# Side-chain changes in a minibinder against a Methanomethylovorans DUF1638 protein

The target is a DUF1638 domain-containing protein from Methanomethylovorans.

Target sequence: MTLMSIIACRIFEDEIVHLIKNDSQITRILVVDSLDAAGILRKLSENNIDHTVCSPNDIEDLMHNEQDTNDTNYCILVNILGFSLDASPQLLKESVYKEISIMSVYADTILVFYGLCGNVLGNLNRDFAHLSCPVHILREEDGEIIDDCIGASLGGREPYLKALKETGGEGVYFLTPMGAAFWKEMAVIARLTNDPDNTVMTKIVFDYAGYKNVGKINTGLVYEESFDAKVEEFAQAFDFRIVDMQGTIRIAEQSYQRAKDSITKKRADLNEI

Starting binder sequence: MDAYSRRLLELARSGDERISPELRRRLEAAALGAEGNPATQRQFYDQAFEHASPEEQAAIDEAAPDYKRYRRRR

Here is the predicted structure of the unmutated complex.
């Protein structure tokens, strides 16, 4: 059995659904059971994508049994981590590194569906260079690690900086579909308020900083049905203009393909004596 | 508070004549309003920098070389 392990922030659940739906070579999908996985599990079911829910405690036993399977199977194991880790960069690093260490014994490749995230994941390749299992992270075409989910959704740092300037000197706050779906919770995580229902405090911060726009990042993905309504809700709460912005799934697609391609390259290298 | 947030807050409060009231507010909002979330703070700093005058950008780069290094990682 060929195994790709995906370790991801919940913010990226729609991109993962897209990747799974569009790779016909996948023969099996496993999702680690957690409250943070509820969204991707629902979206997989809604899109008629067969999957198995597994307990974190059962992964080792499940992976041991799978080792007896013929090599024709390509399995994806998805482990979704929650949004709150963004507010605690050291805890984020510890959680991601723990999951990498657990999965490195079983996986043929690991894709960390994160960017730099407060610069705590920037040394990931160095820290895991000793493993025979390749470990990948979200990267631009030039090989630079993505800053975060906004950078990933806009296509990298240069498109992000360009988008910042499009509003003519008035600040723009970016929303992805998942950022919009959870914008009140994200405001607490972002430290703009202590209370998700205290939009007055968040508005004071935005007004003080000169923000007047919400940048609606249109990635082309439609798995989050609430996106339009939640952007409207956000804009009304803060008296912002909605600015439609061209997004992309290219960073996710290319990073996935690089991780998948490394399985073939690793096997070719091992066959060279 | 991280090192470049402290430096940028100090710049905002320094009385440096290069720094407009608008830039001062944006730097304060980033350092204090988003304290504890580096990704959000970075976005606020990027807004502040990209809308600043060349003279103000120079003041930011002088005050916070580690923010300058982050911005120029390419």
């Amino acid at each position: 059995m060929t195994l790709m392990s995906i370790i991801a922030c919940r913010i990226f659940e729609d991109e993962i659904v897209h990747l799974i739906k569009n790779d016909s070579q996948i023969t099996r999908i496993l999702v680690v059971d957690s409250l943070d996985a509820a969204g991707i599990l629902r979206k997989l079911s809604e899109n008629n994508i067969d999957h198995t829910v597994c307990s974190p405690n059962d992964i080792e036993d499940l992976m041991h049994n799978e080792q007896d399977t013929n090599d024709t199977n390509y399995c994806i194991l998805v482990n979704i981590l929650g949004f709150s880790l963004d507010a605690s960069p050291q805890l984020l690093k510890e959680s991601v590194y723990k999951e990498i260490s657990i999965m490195s014994v079983y996986a043929d490749t690991i894709l960390v569906f994160y960017g730099l995230c407060g610069n705590v994941l920037g040394n990931l390749n160095r820290d895991f260079a000793h493993l025979s299992c390749p470990v990948h992270i979200l990267r631009e075409e030039d090989g630079e690690i993505i800053d975060d989910c906004i950078g990933a959704s806009l296509g990298g740092r240069e498109p992000y900086l360009k988008a910042l300037k499009e509003t003519g000197g008035e600040g723009v706050y970016f929303l992805t579909p998942m950022g919009a779906a959870f914008w009140k919770e994200m405001a607490v995580i972002a430290r703009l308020t202590n209370d998700p229902d205290n939009t007055v405090m968040t508005k004071i911060v935005f007004d003080y900083a000169g923000y007047k726009n919400v940048g609606k990042i249109n990635t082309g993905l439609v798995y989050e049905e609430s996106f339009d309504a939640k952007v409207e809700e956000f804009a009304q709460a803060f008296d912002f203009r909605i600015v439609d912005m061209q997004g992309t799934i290219r960073i996710a697609e290319q990073s996935y393909q690089r991780a998948k391609d490394s399985i073939t390259k690793k096997r070719a290298d091992l066959n060279e004596i | 508070m991280d090192a470049y947030s402290r430096r940028l807050l100090e710049l905002a409060r320094s009385g440096d004549e290069r720094i407009s009231p608008e830039l001062r507010r944006r730097l304060e909002a980033a350092a204090l309003g988003a304290e504890g979330n580096p990704a959000t703070q970075r976005q606020f700093y990027d807004q502040a920098f990209e809308h600043a005058s060349p003279e103000e950008q120079a003041a930011i780069d002088e005050a916070a070389p580690d923010y300058k290094r982050y911005r120029r990682r390419r």

All structures and effects described here come from computation, not from experiment.

1. Versus the starting design, G33V with N37H is predicted to bind better. V33 packs against target L192, which glycine only grazes. H37 gives up asparagine's hydrogen bond to the target's I189 backbone, but extends the packing from A190 to D86, M186 and I189. Either change may help by filling space, and both enter the incumbent, the best design so far.

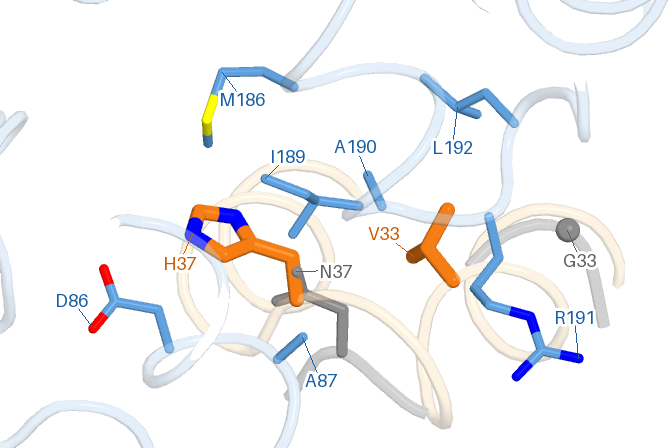
N37H and G33V near target D86, M186, I189, A190 and L192, with old side chains gray, new ones orange and target residues blue. Here and below, any dashes link polar atoms that lie close in one sampled model; a bond that most other predictions lack is treated as absent in the text.

2. The next change is R25L, and the result is a looser predicted binder than the incumbent. Both side chains rest on target Y208. Arginine may suit the aromatic ring better, although the contacts do not establish this. R25 stays.

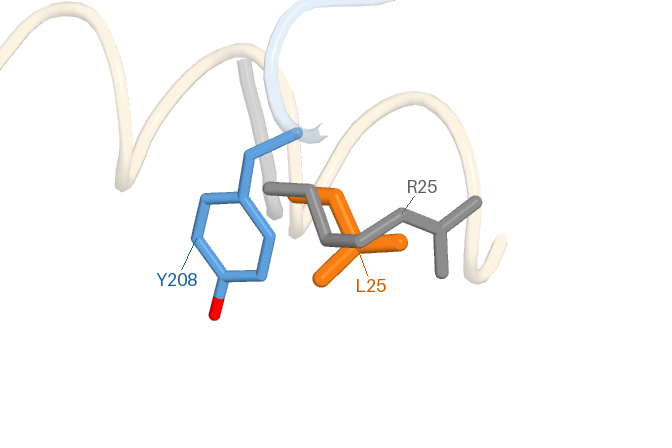
R25L beside target Y208.

3. For this binder, R26V with R73A is expected to hinder binding greatly. Valine still touches target A209 but cannot reproduce arginine's hydrogen bonds to the G169 and A209 backbones. Alanine loses a salt bridge to target D147 and packing on L116. Either set of losses could be responsible, and neither change is kept.

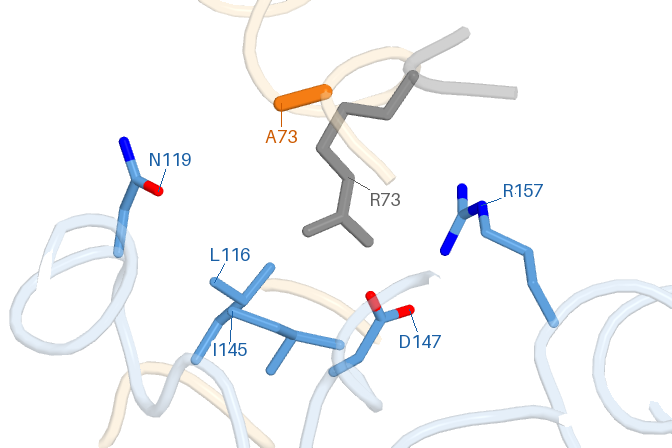
R73A with target L116, D147 and R157.

4. Against the incumbent, K68R with Y70R is modelled to bind about equally well. R68 reaches target N119, whereas lysine has no steady partner. Position 70 exchanges packing on target N119 and D147 for a glancing contact with R157. Gain and loss may cancel, and the incumbent stands.

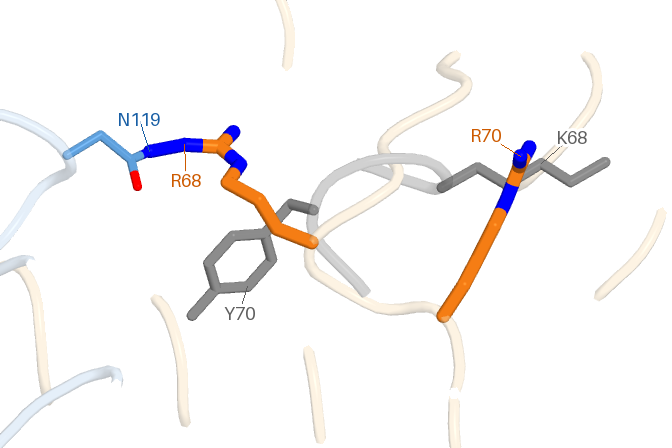
Y70R and K68R near target N119, with the old binder laid onto the new pose.

5. Here R26Y and Q47F are evaluated, giving a far looser predicted binder. The rings replace an arginine that bonds to the target backbone and a glutamine that lies against target G171 and Y211. The variant cannot be placed reliably, so no new contacts can be read from it, and it is discarded.

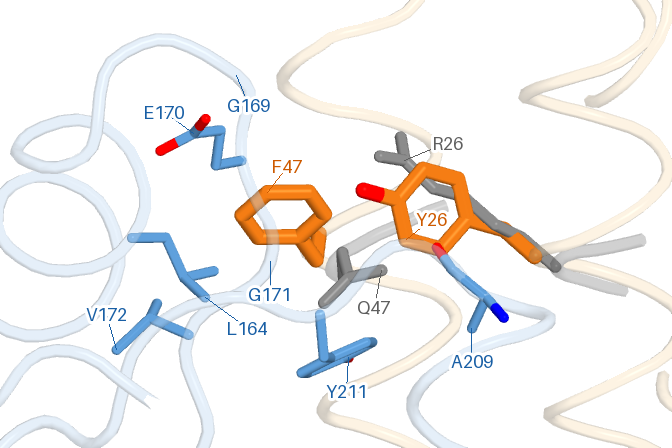
Q47F and R26Y with target G169, G171, A209 and Y211.

6. On its own, R26D strongly hinders predicted binding. Aspartate only brushes target Y208 and A209, and the hydrogen bonds to the G169 and A209 backbones disappear. A short, negative side chain cannot donate to backbone carbonyls, which suggests that arginine's reach and donor groups matter here. This fits the valine and tyrosine variants too, and R26 is retained.

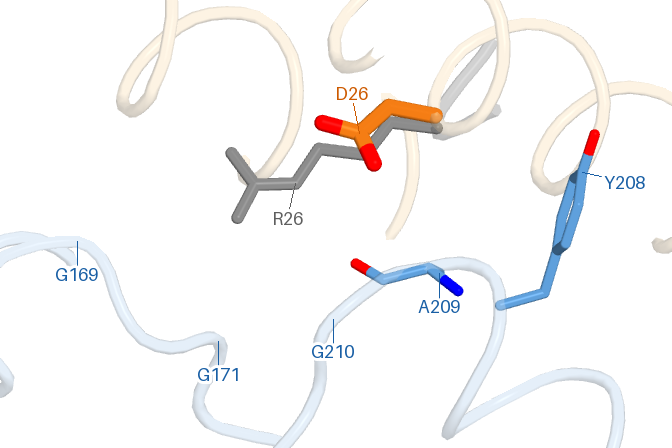
R26D near target G169, Y208 and A209.

7. Relative to the incumbent, R42P with F44W is expected to bind about as well. Proline forfeits salt bridges to target D147 and D148 and a hydrogen bond to Y160. Tryptophan keeps phenylalanine's contacts with target V205, F206 and Y211, though not A209. A new backbone hydrogen bond from binder A39 to target D86 may offset the losses. The pair is not adopted.

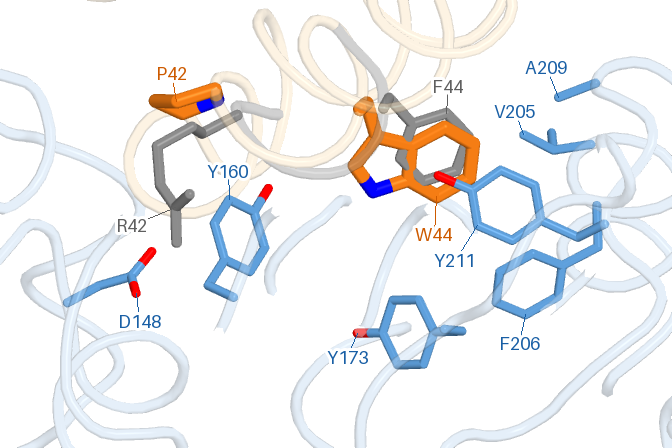
F44W and R42P with target D148, Y160, V205, F206 and Y211.

8. This step tests T40V, and the computed binding is about as tight as the incumbent's. The two side chains have similar shapes, and both sit against target Y173 and A190. Fit appears to matter more than the hydroxyl, and T40 remains.

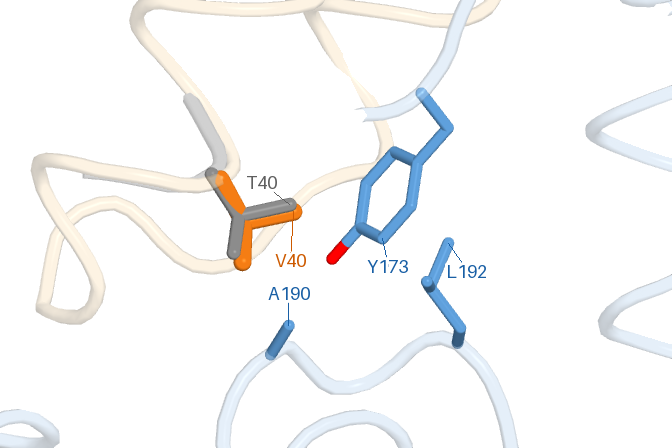
T40V beside target Y173, A190 and L192.

9. In the loop before the binder's third helix, E35D helps predicted binding. Neither acid does more than skim target A87 and R191, but nearby binder H37 gains a hydrogen bond to target D86 and a backbone-to-backbone bond with I189. The shorter side chain may act indirectly by settling the loop. D35 joins the incumbent.

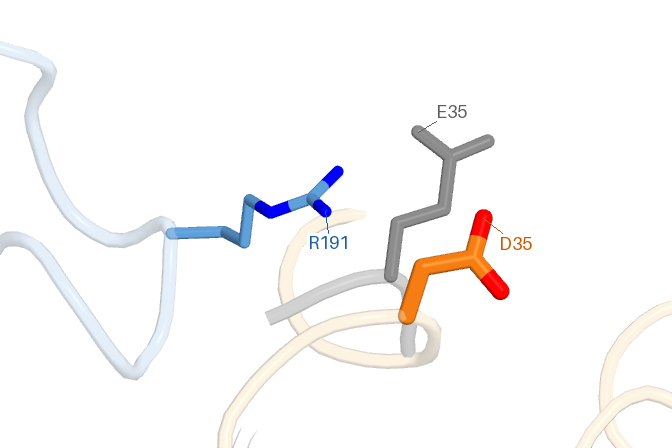
E35D near target R191.

10. Versus this incumbent, Q43F is predicted to bind worse. Phenylalanine adds target Y160 and Y211 to the existing contacts with Y173 and F174, but loses glutamine's hydrogen bond to the F174 backbone. Even among aromatic neighbours, extra packing apparently does not repay the loss of a polar partner for that backbone. Q43 stays.

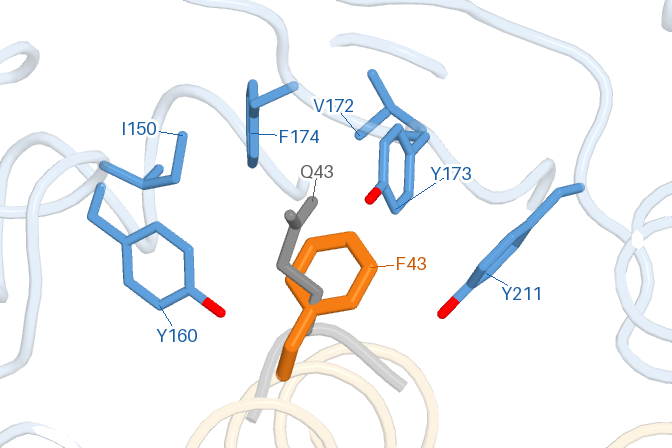
Q43F among target Y160, Y173, F174 and Y211.

11. Q41R and Q47N are evaluated together, and the result is a tighter predicted binder. Position 41 has no steady target contact before or after. N47 keeps the hydrogen bond to the target's A209 backbone and the packing on Y211, while leaving G171. The backbone of binder Q43 gains a bond to target Y211, binder H51 switches its bond from the target's G168 backbone to that of L164, and binder D46 loses its salt bridge with target R157. The shorter amide may let the helix seat better, but neither change is isolated. Both are carried forward.

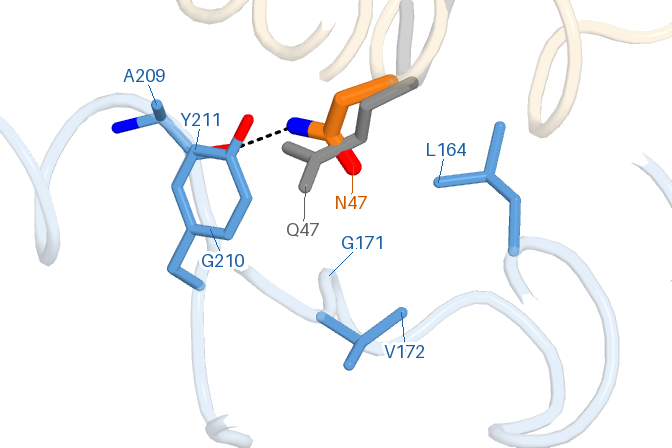
Q47N with target G171, A209 and Y211.

12. For this binder, V33L is expected to hinder binding. Leucine meets target L192 as valine does, but the hydrogen bonds from binder Q43 to target Y211 and from binder N47 to target A209 are lost. The longer side chain may nudge the binder out of position, and V33 is retained.

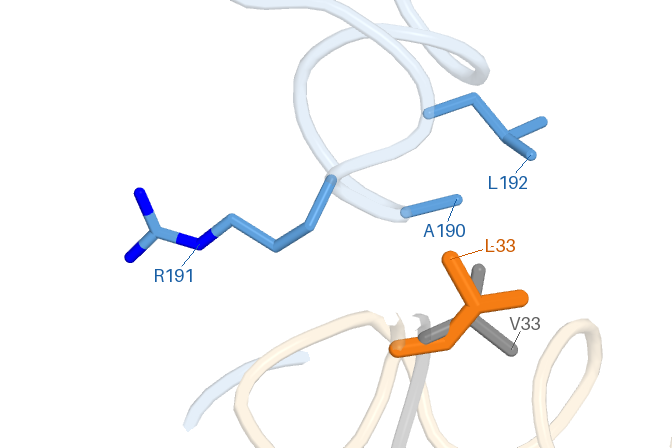
V33L beside target A190, R191 and L192.

13. Compared with the incumbent, D46P with R71K is modelled to bind far worse. Proline still touches target Y160 but loses aspartate's hydrogen bond to it, and position 71 loses its backbone bond to target R157. Proline may also distort the third helix, although its share of the decline is unknown. Both changes are dropped.

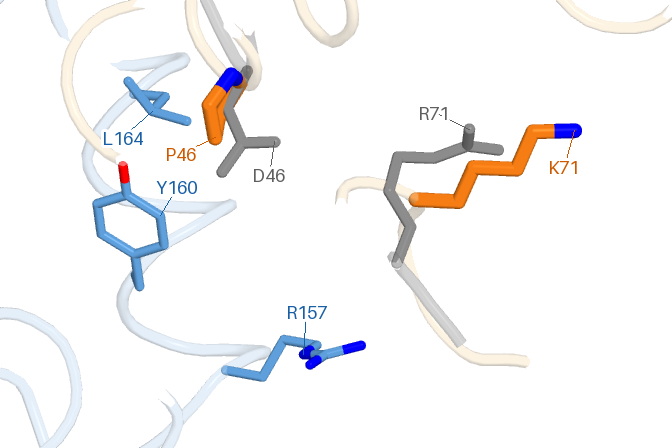
D46P and R71K with target R157, Y160 and L164.

14. The next pair is V33Y and Y70R, which gives a looser predicted binder. Y33 lies on target V205 instead of L192, and binder H37 loses its hydrogen bonds to target D86 and I189. Position 70 makes only faint contact either way, so the bulk at 33 is a plausible but unproven cause. The incumbent is unchanged.

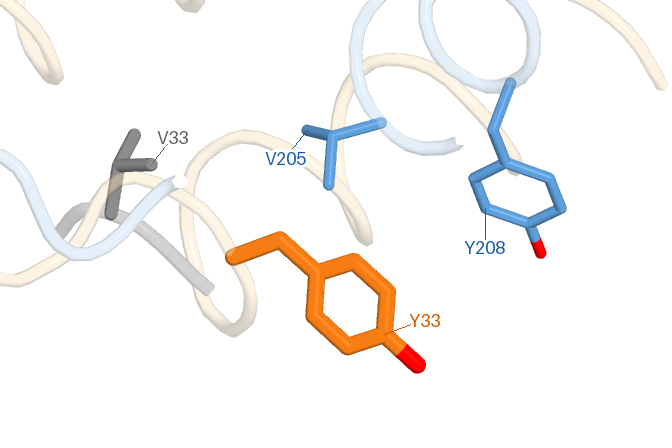
V33Y near target V205 and Y208, with the old binder laid onto the new pose.

15. Together, L32F and H37M greatly hinder predicted binding. F32 keeps leucine's contact with target V205. M37 covers the same target residues as histidine, but without the hydrogen bonds to D86 and I189. Those missing bonds may explain the decline, though the larger ring at 32 could contribute. Neither change is kept.

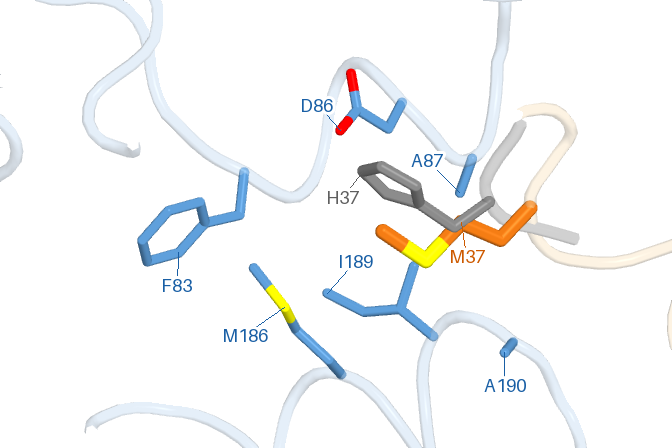
H37M among target D86, M186, I189 and A190.

16. Versus the incumbent, V33Y with H37F is predicted to bind worse. Y33 again trades target L192 for V205, while F37 preserves histidine's packing and loses both its hydrogen bonds. A new salt bridge between binder D35 and target R191 seems insufficient to compensate. The effects of the two changes cannot be separated, and the incumbent stands.

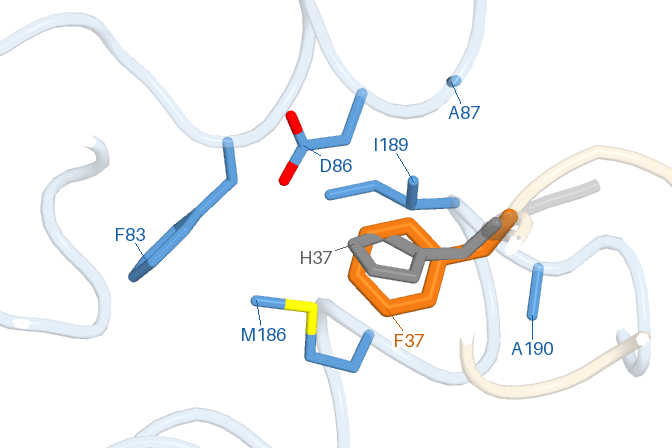
H37F among target D86, M186, I189 and A190.

The best design is the one from step 11, carrying G33V, E35D, N37H, Q41R and Q47N. It is predicted to bind far better than the starting design, and its interface is modelled with confidence.

Final binder sequence: MDAYSRRLLELARSGDERISPELRRRLEAAALVADGHPATRRQFYDNAFEHASPEEQAAIDEAAPDYKRYRRRR

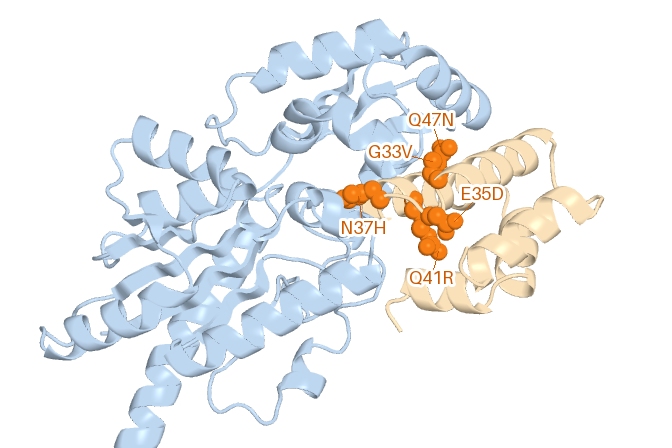
The final complex, with the target pale blue, the binder pale orange and the side chains that differ from the start as orange spheres.

The predictions favor a binder that combines hydrophobic packing with hydrogen bonds to the target's backbone. Binder R26 bonds to target G169 and A209, and binder Q43 to target F174, and single changes support keeping both. A short amide at binder position 47 also reaches the target's A209 backbone. For packing, the models favor an aromatic residue at 44 against target V205, F206 and Y211, a compact valine at 33 against target L192, and threonine or valine at 40. In the binder's loop, they favor histidine at 37, which both packs and bonds to target D86, with aspartate at 35. Arginine is preferred to leucine at 25.

The predictions argue against removing the hydrogen-bond donors at 26 and 43 and against enlarging residue 33 beyond valine. On the weaker evidence of paired changes, they also discourage a nonpolar residue at 37 and proline at 46.